How can an antibody grip a surface crowded with negative charge? The site on this target, the UPF0102 protein DIW44_01500 from Chloroflexota, combined an acidic helix with a proline-containing loop and a few hydrophobic side chains. Carboxylates are costly to bury without partners to replace their water, whereas nonpolar groups need a close fit.

Target sequence: MGKWGEDCAFTFLESKGFTMMARNVRTPAGEIDLIALDNGCAVFVEVKTRSHHQAGYPEEAVTEEKLEHMIDSAEHWLQDHTEYENNWRLDVVAVTGEINTQNPQIEWFENAA

Starting antibody Fv: VH: EVQLVESGGGLVQPKGSLKLSCAASGFTFSITSMNWVRQAPGKGLEWVARIRRKKNSYVTYYADSVKDRFTISRDDSQSMLYLQMNNLKTEDTAMYYCVRVSFSYWGQGTSVTVSS VL: DIQMTQSPASLSASVGETVTITCRASGNIDNDLAWFQQKQGKSPQLLVYNANNLEDGVPSRFSGSGSGTQYSLKINSLQPEDFGSYYCQHRSGSSVTFGGGTKLEIK

Predicted structure:
Amino acid sequence: MGKWGEDCAFTFLESKGFTMMARNVRTPAGEIDLIALDNGCAVFVEVKTRSHHQAGYPEEAVTEEKLEHMIDSAEHWLQDHTEYENNWRLDVVAVTGEINTQNPQIEWFENAA
Amino acid sequence: EVQLVESGGGLVQPKGSLKLSCAASGFTFSITSMNWVRQAPGKGLEWVARIRRKKNSYVTYYADSVKDRFTISRDDSQSMLYLQMNNLKTEDTAMYYCVRVSFSYWGQGTSVTVSS
Amino acid sequence: DIQMTQSPASLSASVGETVTITCRASGNIDNDLAWFQQKQGKSPQLLVYNANNLEDGVPSRFSGSGSGTQYSLKINSLQPEDFGSYYCQHRSGSSVTFGGGTKLEIK
């Protein structure tokens, strides 16, 4: 489920012209699902995966706690990539569908924090 | 090499004040949220305060035990973190550590003793 | 706030033994759990983050596990340099909570 959703988000962002830099980055401050470049802006992406078989959850809001952890993780990564220290953002990509479907529903939330 | 060097500790009487400093080097301080953590003699670790970076409006957080008495602040141009401690109590006696947001890097600590 | 209960408070073991230290959270923390080692007179050092990820440079005889509210740090083949205190930590966006600590003494 998670890998399929990340693959979908990866392909989606590539189709939007992003340069994909990294996936599944683990840091002591937290985990980063995807890191991409959009016209020189470093974009840290949280991928939310859900199935239409999951009751009552067409979307899951990114909590304040999760946003804080995403900020912490981005800060950690930027220590080794200081060229982006003043040009970066956090995005959320929600992927809805069953594993291996070819046309998942994708919602893209820019600047989620 | 990342370095965090605390200073300003010492002996102070109850109800007194003290300001701790932490000099940071070897990393981009201005984009890093920072913490203070303390450890009373022979006791465990206690988180004290956190300050976010300028992009997050320098938002601060405090442990209940120090709220309204301690103030965390930073000077990004000098790569300095501060802890202003007012109305000190004997239970504030501890080693105080400057710590990066990830908790991967800790200073060596500065000792504060609050005693009459 | 989430409370962290760590056990045991102290532990004695011989070189070569395997030891396990546990940490219980008062609510689900979704693997947002770290482990620290503190040798006497030194600053704490990060061993494990996100419940089961080893920090760079930490020997592979250390491992973290657990989920939900129950987490463990395991030290296989205990070495003389492993003695000291160990702390678990949960970090929220607004606060940080440490467990009470475990003092590990080598027989």

All structures and outcomes here were computed, and none was measured in an experiment. HC and LC mark the antibody's heavy and light chains, each numbered sequentially rather than by an antibody scheme.

In the starting model, HC R52 formed salt bridges with target E68 and D72, and HC R53 with target E75. CDR-H1 lay against target Q79, while HC S102 and LC L46, Y49 and R91 surrounded the target's P28–A29 loop.

Taken as a pair, HC S102G and LC D32S were predicted to bind far less tightly than the start. HC S102 had rested on target P28 and A29, and LC D32 had hydrogen-bonded to target H69. Shortening both may have removed too much support, but the mutant could not be placed reliably and was dropped.

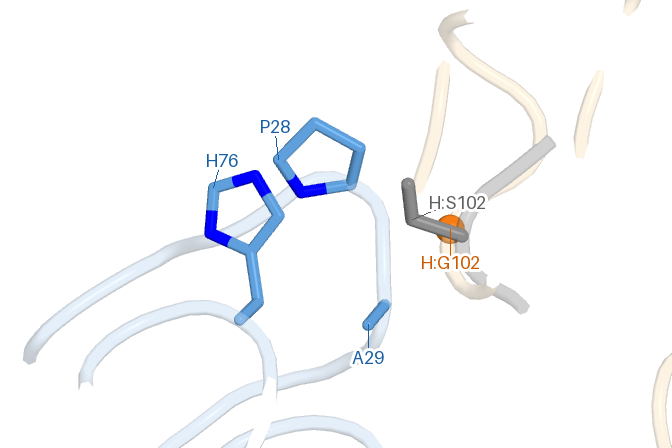
HC S102G is shown near target P28, A29 and H76, with the old side chain gray, the new residue orange and target residues blue. These views use one predicted model apiece and draw its polar contacts as dashes; the discussion ignores those that don't recur across predictions.

The substitutions HC F27L, T28S and V101I seemed to hurt predicted binding badly. HC F27 and T28 had met target Q79 through packing and a backbone hydrogen bond, while HC V101 lay against target D72. Even conservative swaps alter shape, though without a trustworthy new structure none could be singled out.

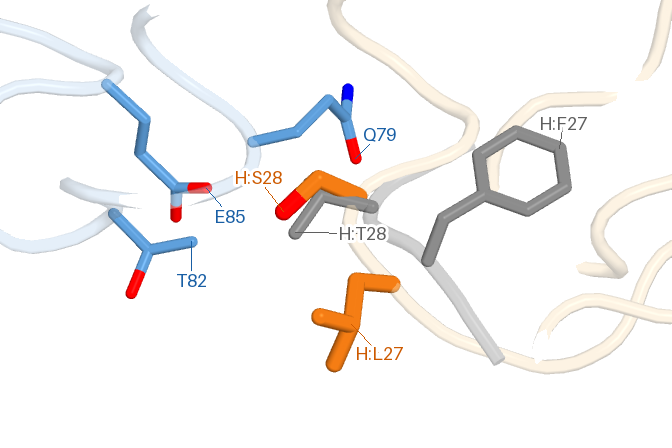
HC T28S and F27L are overlaid on the earlier design's pose, beside target Q79, T82 and E85.

All told, the mutant with HC K55Y, HC N56M and LC R91V was computed to bind more weakly. HC K55 and N56 had touched target W88 and I71, and LC R91 had hydrogen-bonded to target A29 and H69. Valine lacks arginine's reach and side-chain donors, a possible cause, but the mutant's placement was uncertain. The starting design was retained.

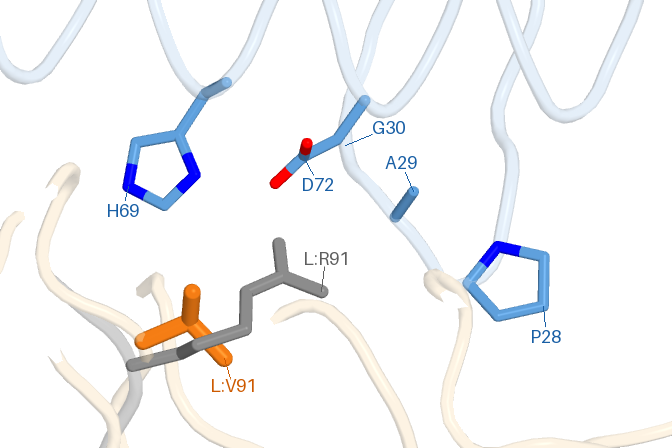
LC R91V is shown with target P28, A29, H69 and D72.

Taken together, HC T32S, HC S102G and LC N52D were predicted to tighten binding. HC S32 gave up the hydrogen bond to target Q79, HC G102 only grazed the target loop, and LC D52 just reached the oppositely charged target R26. LC R91 moved its hydrogen bond from the backbone of target A29 to that of P28. These lighter contacts did not readily explain the gain, but glycine was evidently tolerable here, casting suspicion on LC D32S in the first mutant. All three substitutions were carried forward.

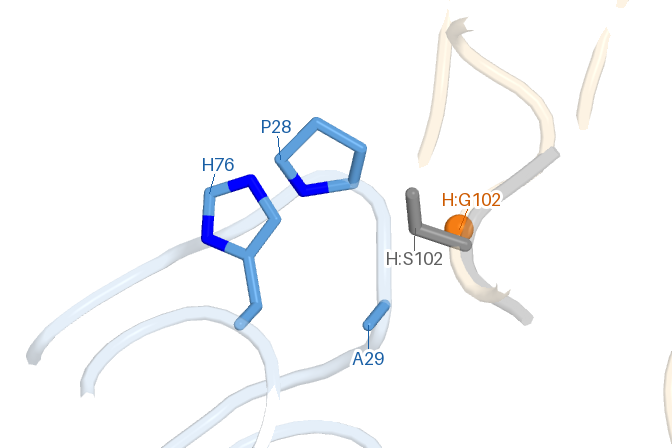
HC S102G is shown with target P28, A29 and H76.

Combining HC I31F with LC D32A and N50K seemed to do great harm in the model. HC I31 had nestled among target L78, Q79 and E85, LC D32 had brushed target H69, and LC N50 had hydrogen-bonded to the backbone of target T27. Phenylalanine may have been too bulky, but no dependable structure emerged to check this.

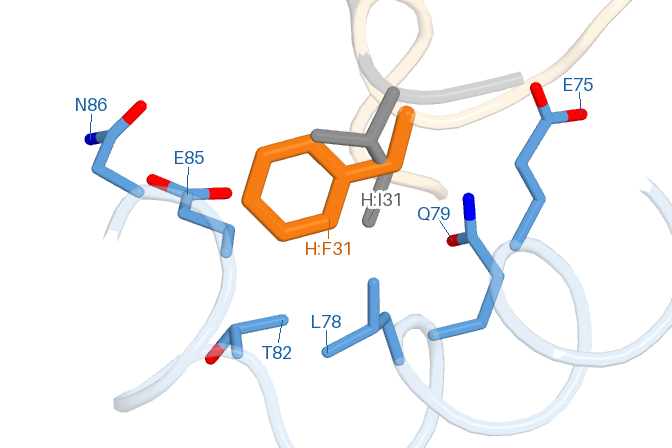
HC I31F is overlaid on the earlier design's pose, near target L78, Q79, T82 and E85.

Overall, HC K55Y with LC N50Q and N53Q made little difference to predicted binding. HC Y55 lay on target W88 as lysine had, LC Q53 stayed against target R26, and LC Q50 traded a backbone hydrogen bond with target T27 for one with R26. These looked like even exchanges, and none was kept.

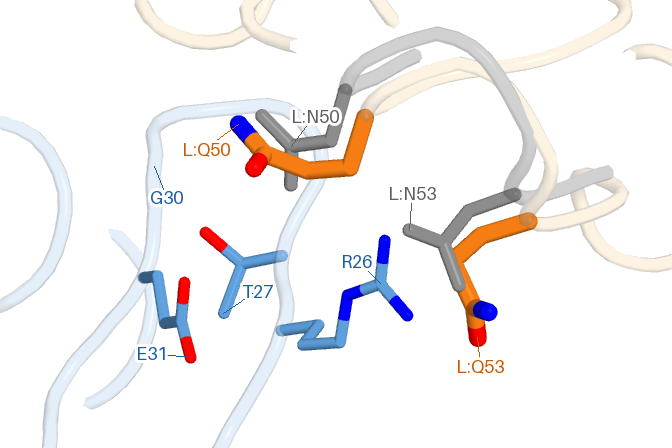
LC N50Q and N53Q are shown with target R26, T27, G30 and E31.

As a pair, HC G102V and LC D32S were expected to bind less tightly than the best design so far. Valine pressed against target P28 and A29, while LC S32 remained at the fringe of target H69. LC L46 lost target P28, and LC R91 switched back to target A29 while gaining a salt bridge with target D72. The added bulk may have disturbed the light chain's fit, although losing LC D32 could also have mattered.

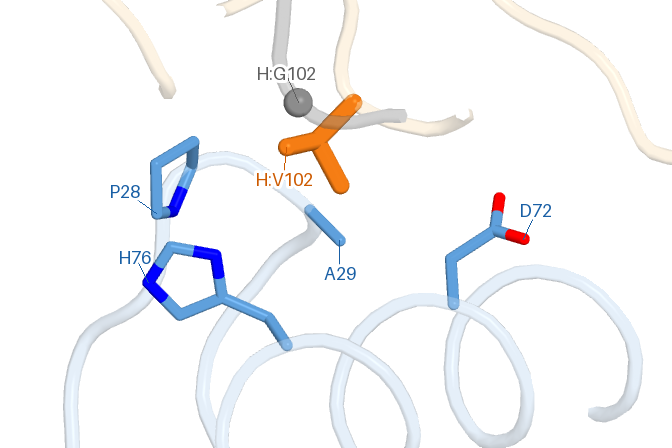
HC G102V is shown with target P28, A29, D72 and H76.

HC R50E, HC V101K and LC G93R seemed to hurt severely, leaving no reliable predicted complex. HC R50 had formed a salt bridge with target D72, so glutamate probably turned attraction into repulsion. Long, charged side chains also replaced HC V101, beside that same aspartate, and LC G93, whose backbone had bonded to target E65.

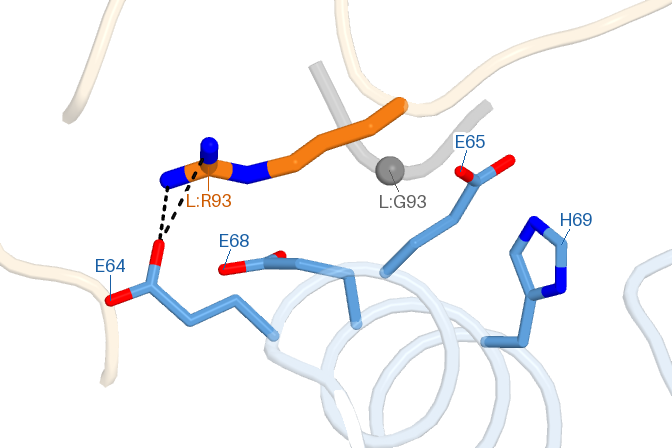
LC G93R is shown with target E64, E65, E68 and H69.

On balance, the mutant with HC T28A, HC S104A and LC S92T was modelled as binding about as well as the best design so far, and was not adopted. HC A28 kept the hydrogen bond to target Q79, which used the backbone and needed no hydroxyl. New packing of LC T92 on target E65 and HC R52 on target E68 may have offset the loss of HC S104's faint touch on target P28 and HC I31's contact with target Q79.

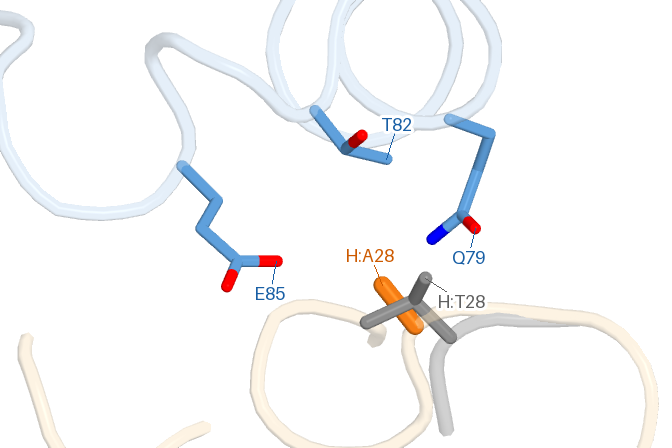
HC T28A is shown with target Q79, T82 and E85.

Taken together, HC S32T and V101Q were predicted to loosen binding. Threonine restored the hydrogen bond to target Q79 and glutamine added one to target D72, but HC R53 lost its salt bridge with target E75. A new hydrogen bond replaces one made with water, so the additions may have been worth less than what they disturbed.

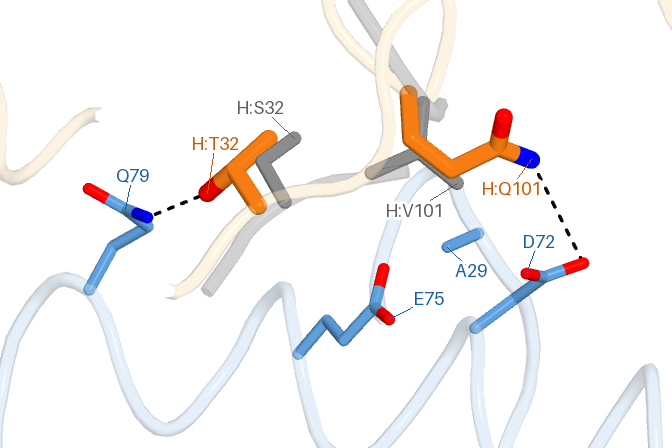
HC V101Q and S32T are shown with target A29, D72, E75 and Q79.

HC R50K and N56S seemed to do little to computed affinity. Lysine preserved the salt bridge with target D72, suggesting that either positive side chain could serve. Serine drew back from target I71, while HC R52 gained packing against target E68. Neither substitution was retained.

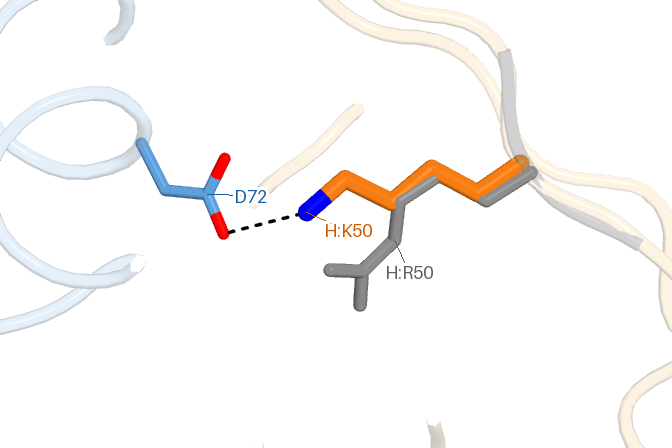
HC R50K is shown with target D72.

All told, HC R52M, HC V101E and LC G93D gave much weaker predicted binding and no credible binding geometry. Methionine removed the charge that had paired with target E68 and D72, while the new carboxylates occupied positions that had faced target D72 and E65. Making the antibody more negative opposite an acidic helix was the likely problem.

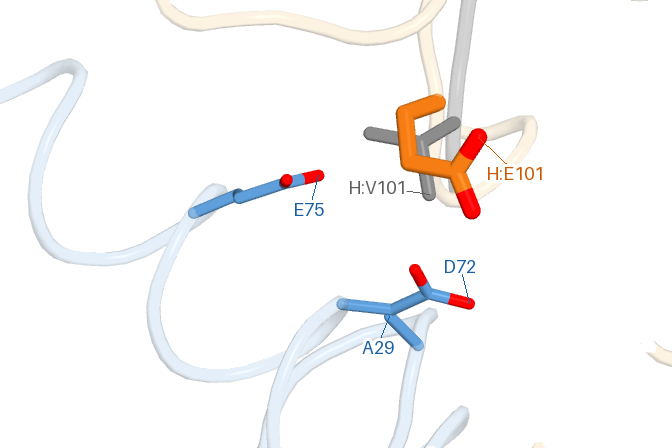
HC V101E is shown with target A29, D72 and E75.

Paired only with LC N53Q, HC R52M was expected to bind less tightly than the best design so far. Methionine settled on target I71 but could not replace arginine's salt bridges, even though HC R50 picked up target E68. LC Q53 still lay against target R26 and had appeared in a neutral mutant, so the missing arginine was the likelier cause.

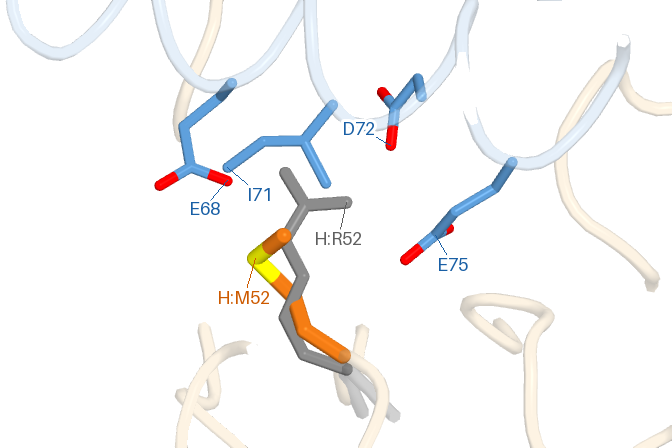
HC R52M is shown with target E68, I71, D72 and E75.

HC R53L and V101N seemed to help predicted binding. Leucine kept the packing on target E75 and W88 but surrendered the salt bridge. Target E75 instead paired with HC R52, and HC N101 hydrogen-bonded to both target D72 and E75, which perhaps made the old charge dispensable. HC R52 and Y61 also gained packing on target I71 and E68, respectively, while LC L46 lost target P28. This mutant became the best design so far.

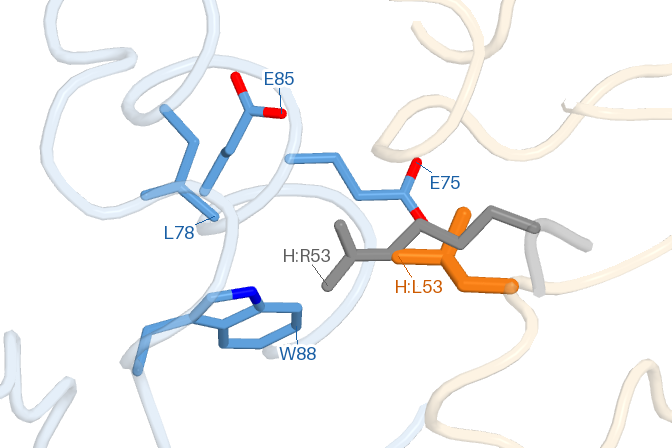
HC R53L is shown with target E75, L78, E85 and W88.

Overall, LC R91L with G93Q was computed to bind more weakly. Glutamine spread across target E64, E65 and E68, and LC L46 regained target P28. However, leucine could not supply arginine's hydrogen bond to the backbone of target P28, and HC Y61 lost its packing on target E68. The added surface apparently did not repay these losses.

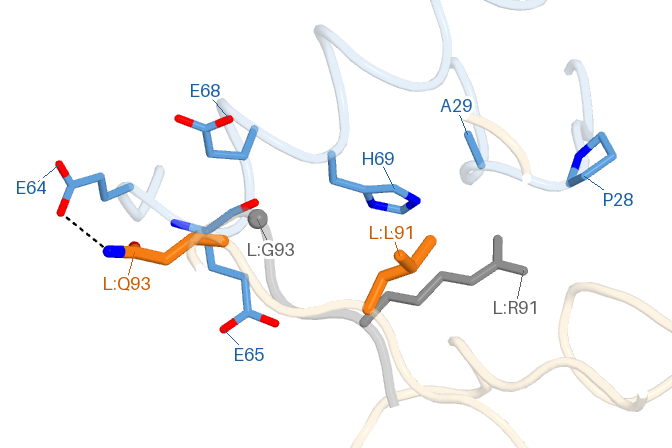
LC G93Q and R91L are shown with target P28, A29, E64, E65, E68 and H69.

As a set, HC I31S, HC S32V and LC G93R were predicted to bind far less tightly than the best design so far. Serine removed the hydrocarbon that had rested on target L78, Q79 and E85, valine added bulk near target E75, and arginine replaced the glycine beside target E65. The new complex was too uncertain to assign blame, but extra positive charge did not rescue it.

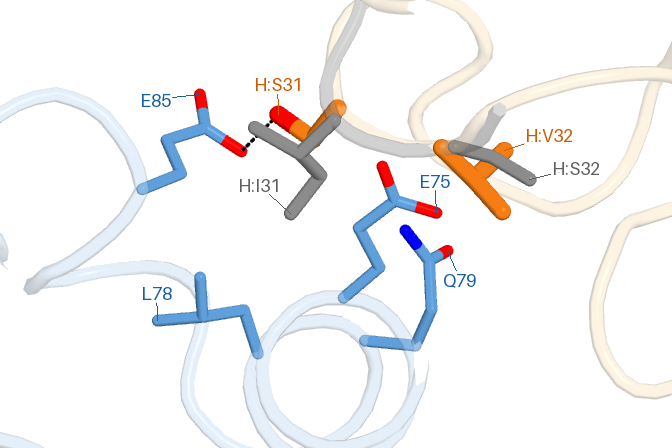
HC I31S and S32V are shown with target E75, L78, Q79 and E85.

HC L53T, HC S104V and LC N53S seemed to help in the model. HC V104 packed against target P28, which serine had scarcely reached, and LC L46 rejoined it there. LC S53 kept a hydrogen bond to target R26, and HC N56 regained target I71. Better nonpolar cover for the proline may have outweighed HC T53's retreat from target W88 and HC N101's lost bond to target E75. All three substitutions were kept.

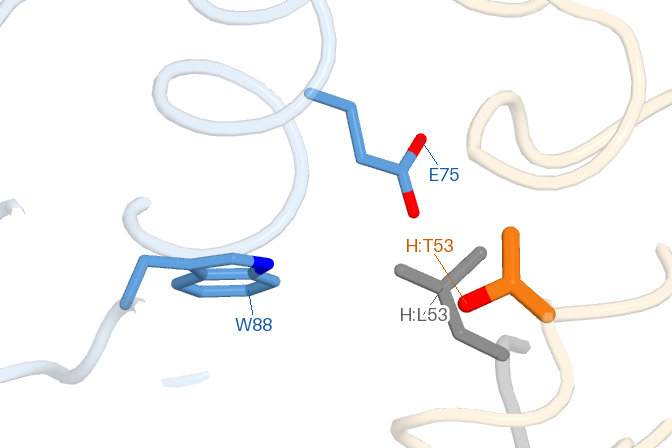
HC L53T is shown with target E75 and W88.

All told, HC N56W with N101V was predicted to bind more strongly, and both were kept. Where asparagine had touched only target I71, tryptophan spanned target I71, W88, L90 and A113. Restoring HC V101 exchanged a hydrogen bond to target D72 for packing, and HC R52 lost its salt bridge with target E75. Burial of the hydrophobic patch was the most plausible source of the gain, although tryptophan was never tried alone.

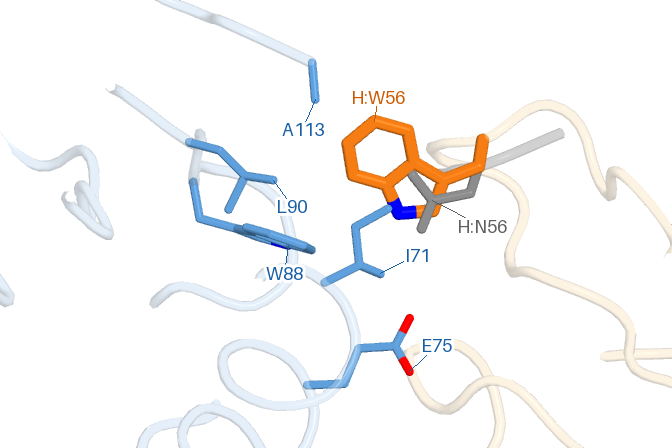
HC N56W is shown with target I71, E75, W88, L90 and A113.

This last mutant was the best overall, with a confidently modelled interface and far better predicted binding than the start. It carried HC T32S, R53T, N56W, S102G and S104V, together with LC N52D and N53S.

Final sequence: VH: EVQLVESGGGLVQPKGSLKLSCAASGFTFSISSMNWVRQAPGKGLEWVARIRTKKWSYVTYYADSVKDRFTISRDDSQSMLYLQMNNLKTEDTAMYYCVRVGFVYWGQGTSVTVSS VL: DIQMTQSPASLSASVGETVTITCRASGNIDNDLAWFQQKQGKSPQLLVYNADSLEDGVPSRFSGSGSGTQYSLKINSLQPEDFGSYYCQHRSGSSVTFGGGTKLEIK

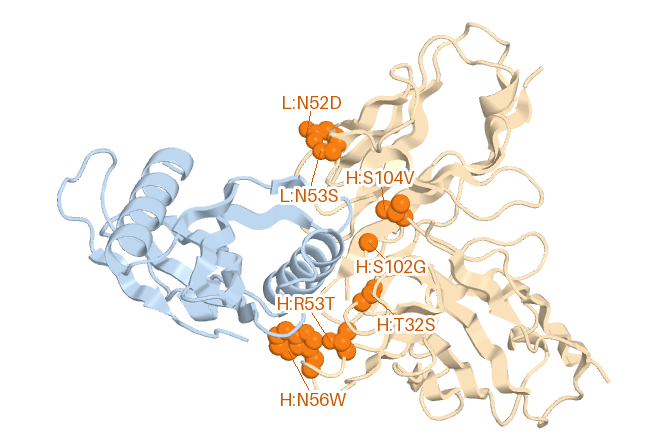
The whole final complex is shown with the target pale blue, the antibody pale orange and side chains that differ from the start as orange spheres.

The predictions favored well-placed positive charge against the acidic helix: arginine at HC 52 for target E68 and D72, and arginine or lysine at HC 50, while the arginine at HC 53 could be spared. Hydrogen bonds from HC S33 to target E75, HC Y61 to target E68 and the HC 28 backbone to target Q79 completed this polar core.

Around it, they favored fitted nonpolar side chains: isoleucine at HC 31 by target L78, tryptophan at HC 56 over target I71, W88 and L90, and valine at HC 104 on target P28. The target loop was best accommodated with glycine at HC 102 and arginine at LC 91, while aspartate at LC 52 and serine at LC 53 gave target R26 a salt bridge and a hydrogen bond. Valine or asparagine suited HC 101.

The predictions disfavored new acids facing the helix, longer side chains at HC 101, and mutants that replaced HC I31, HC R52, LC D32, LC R91 or LC G93. Because substitutions always came in groups, each of these preferences remained an inference from the combinations tried.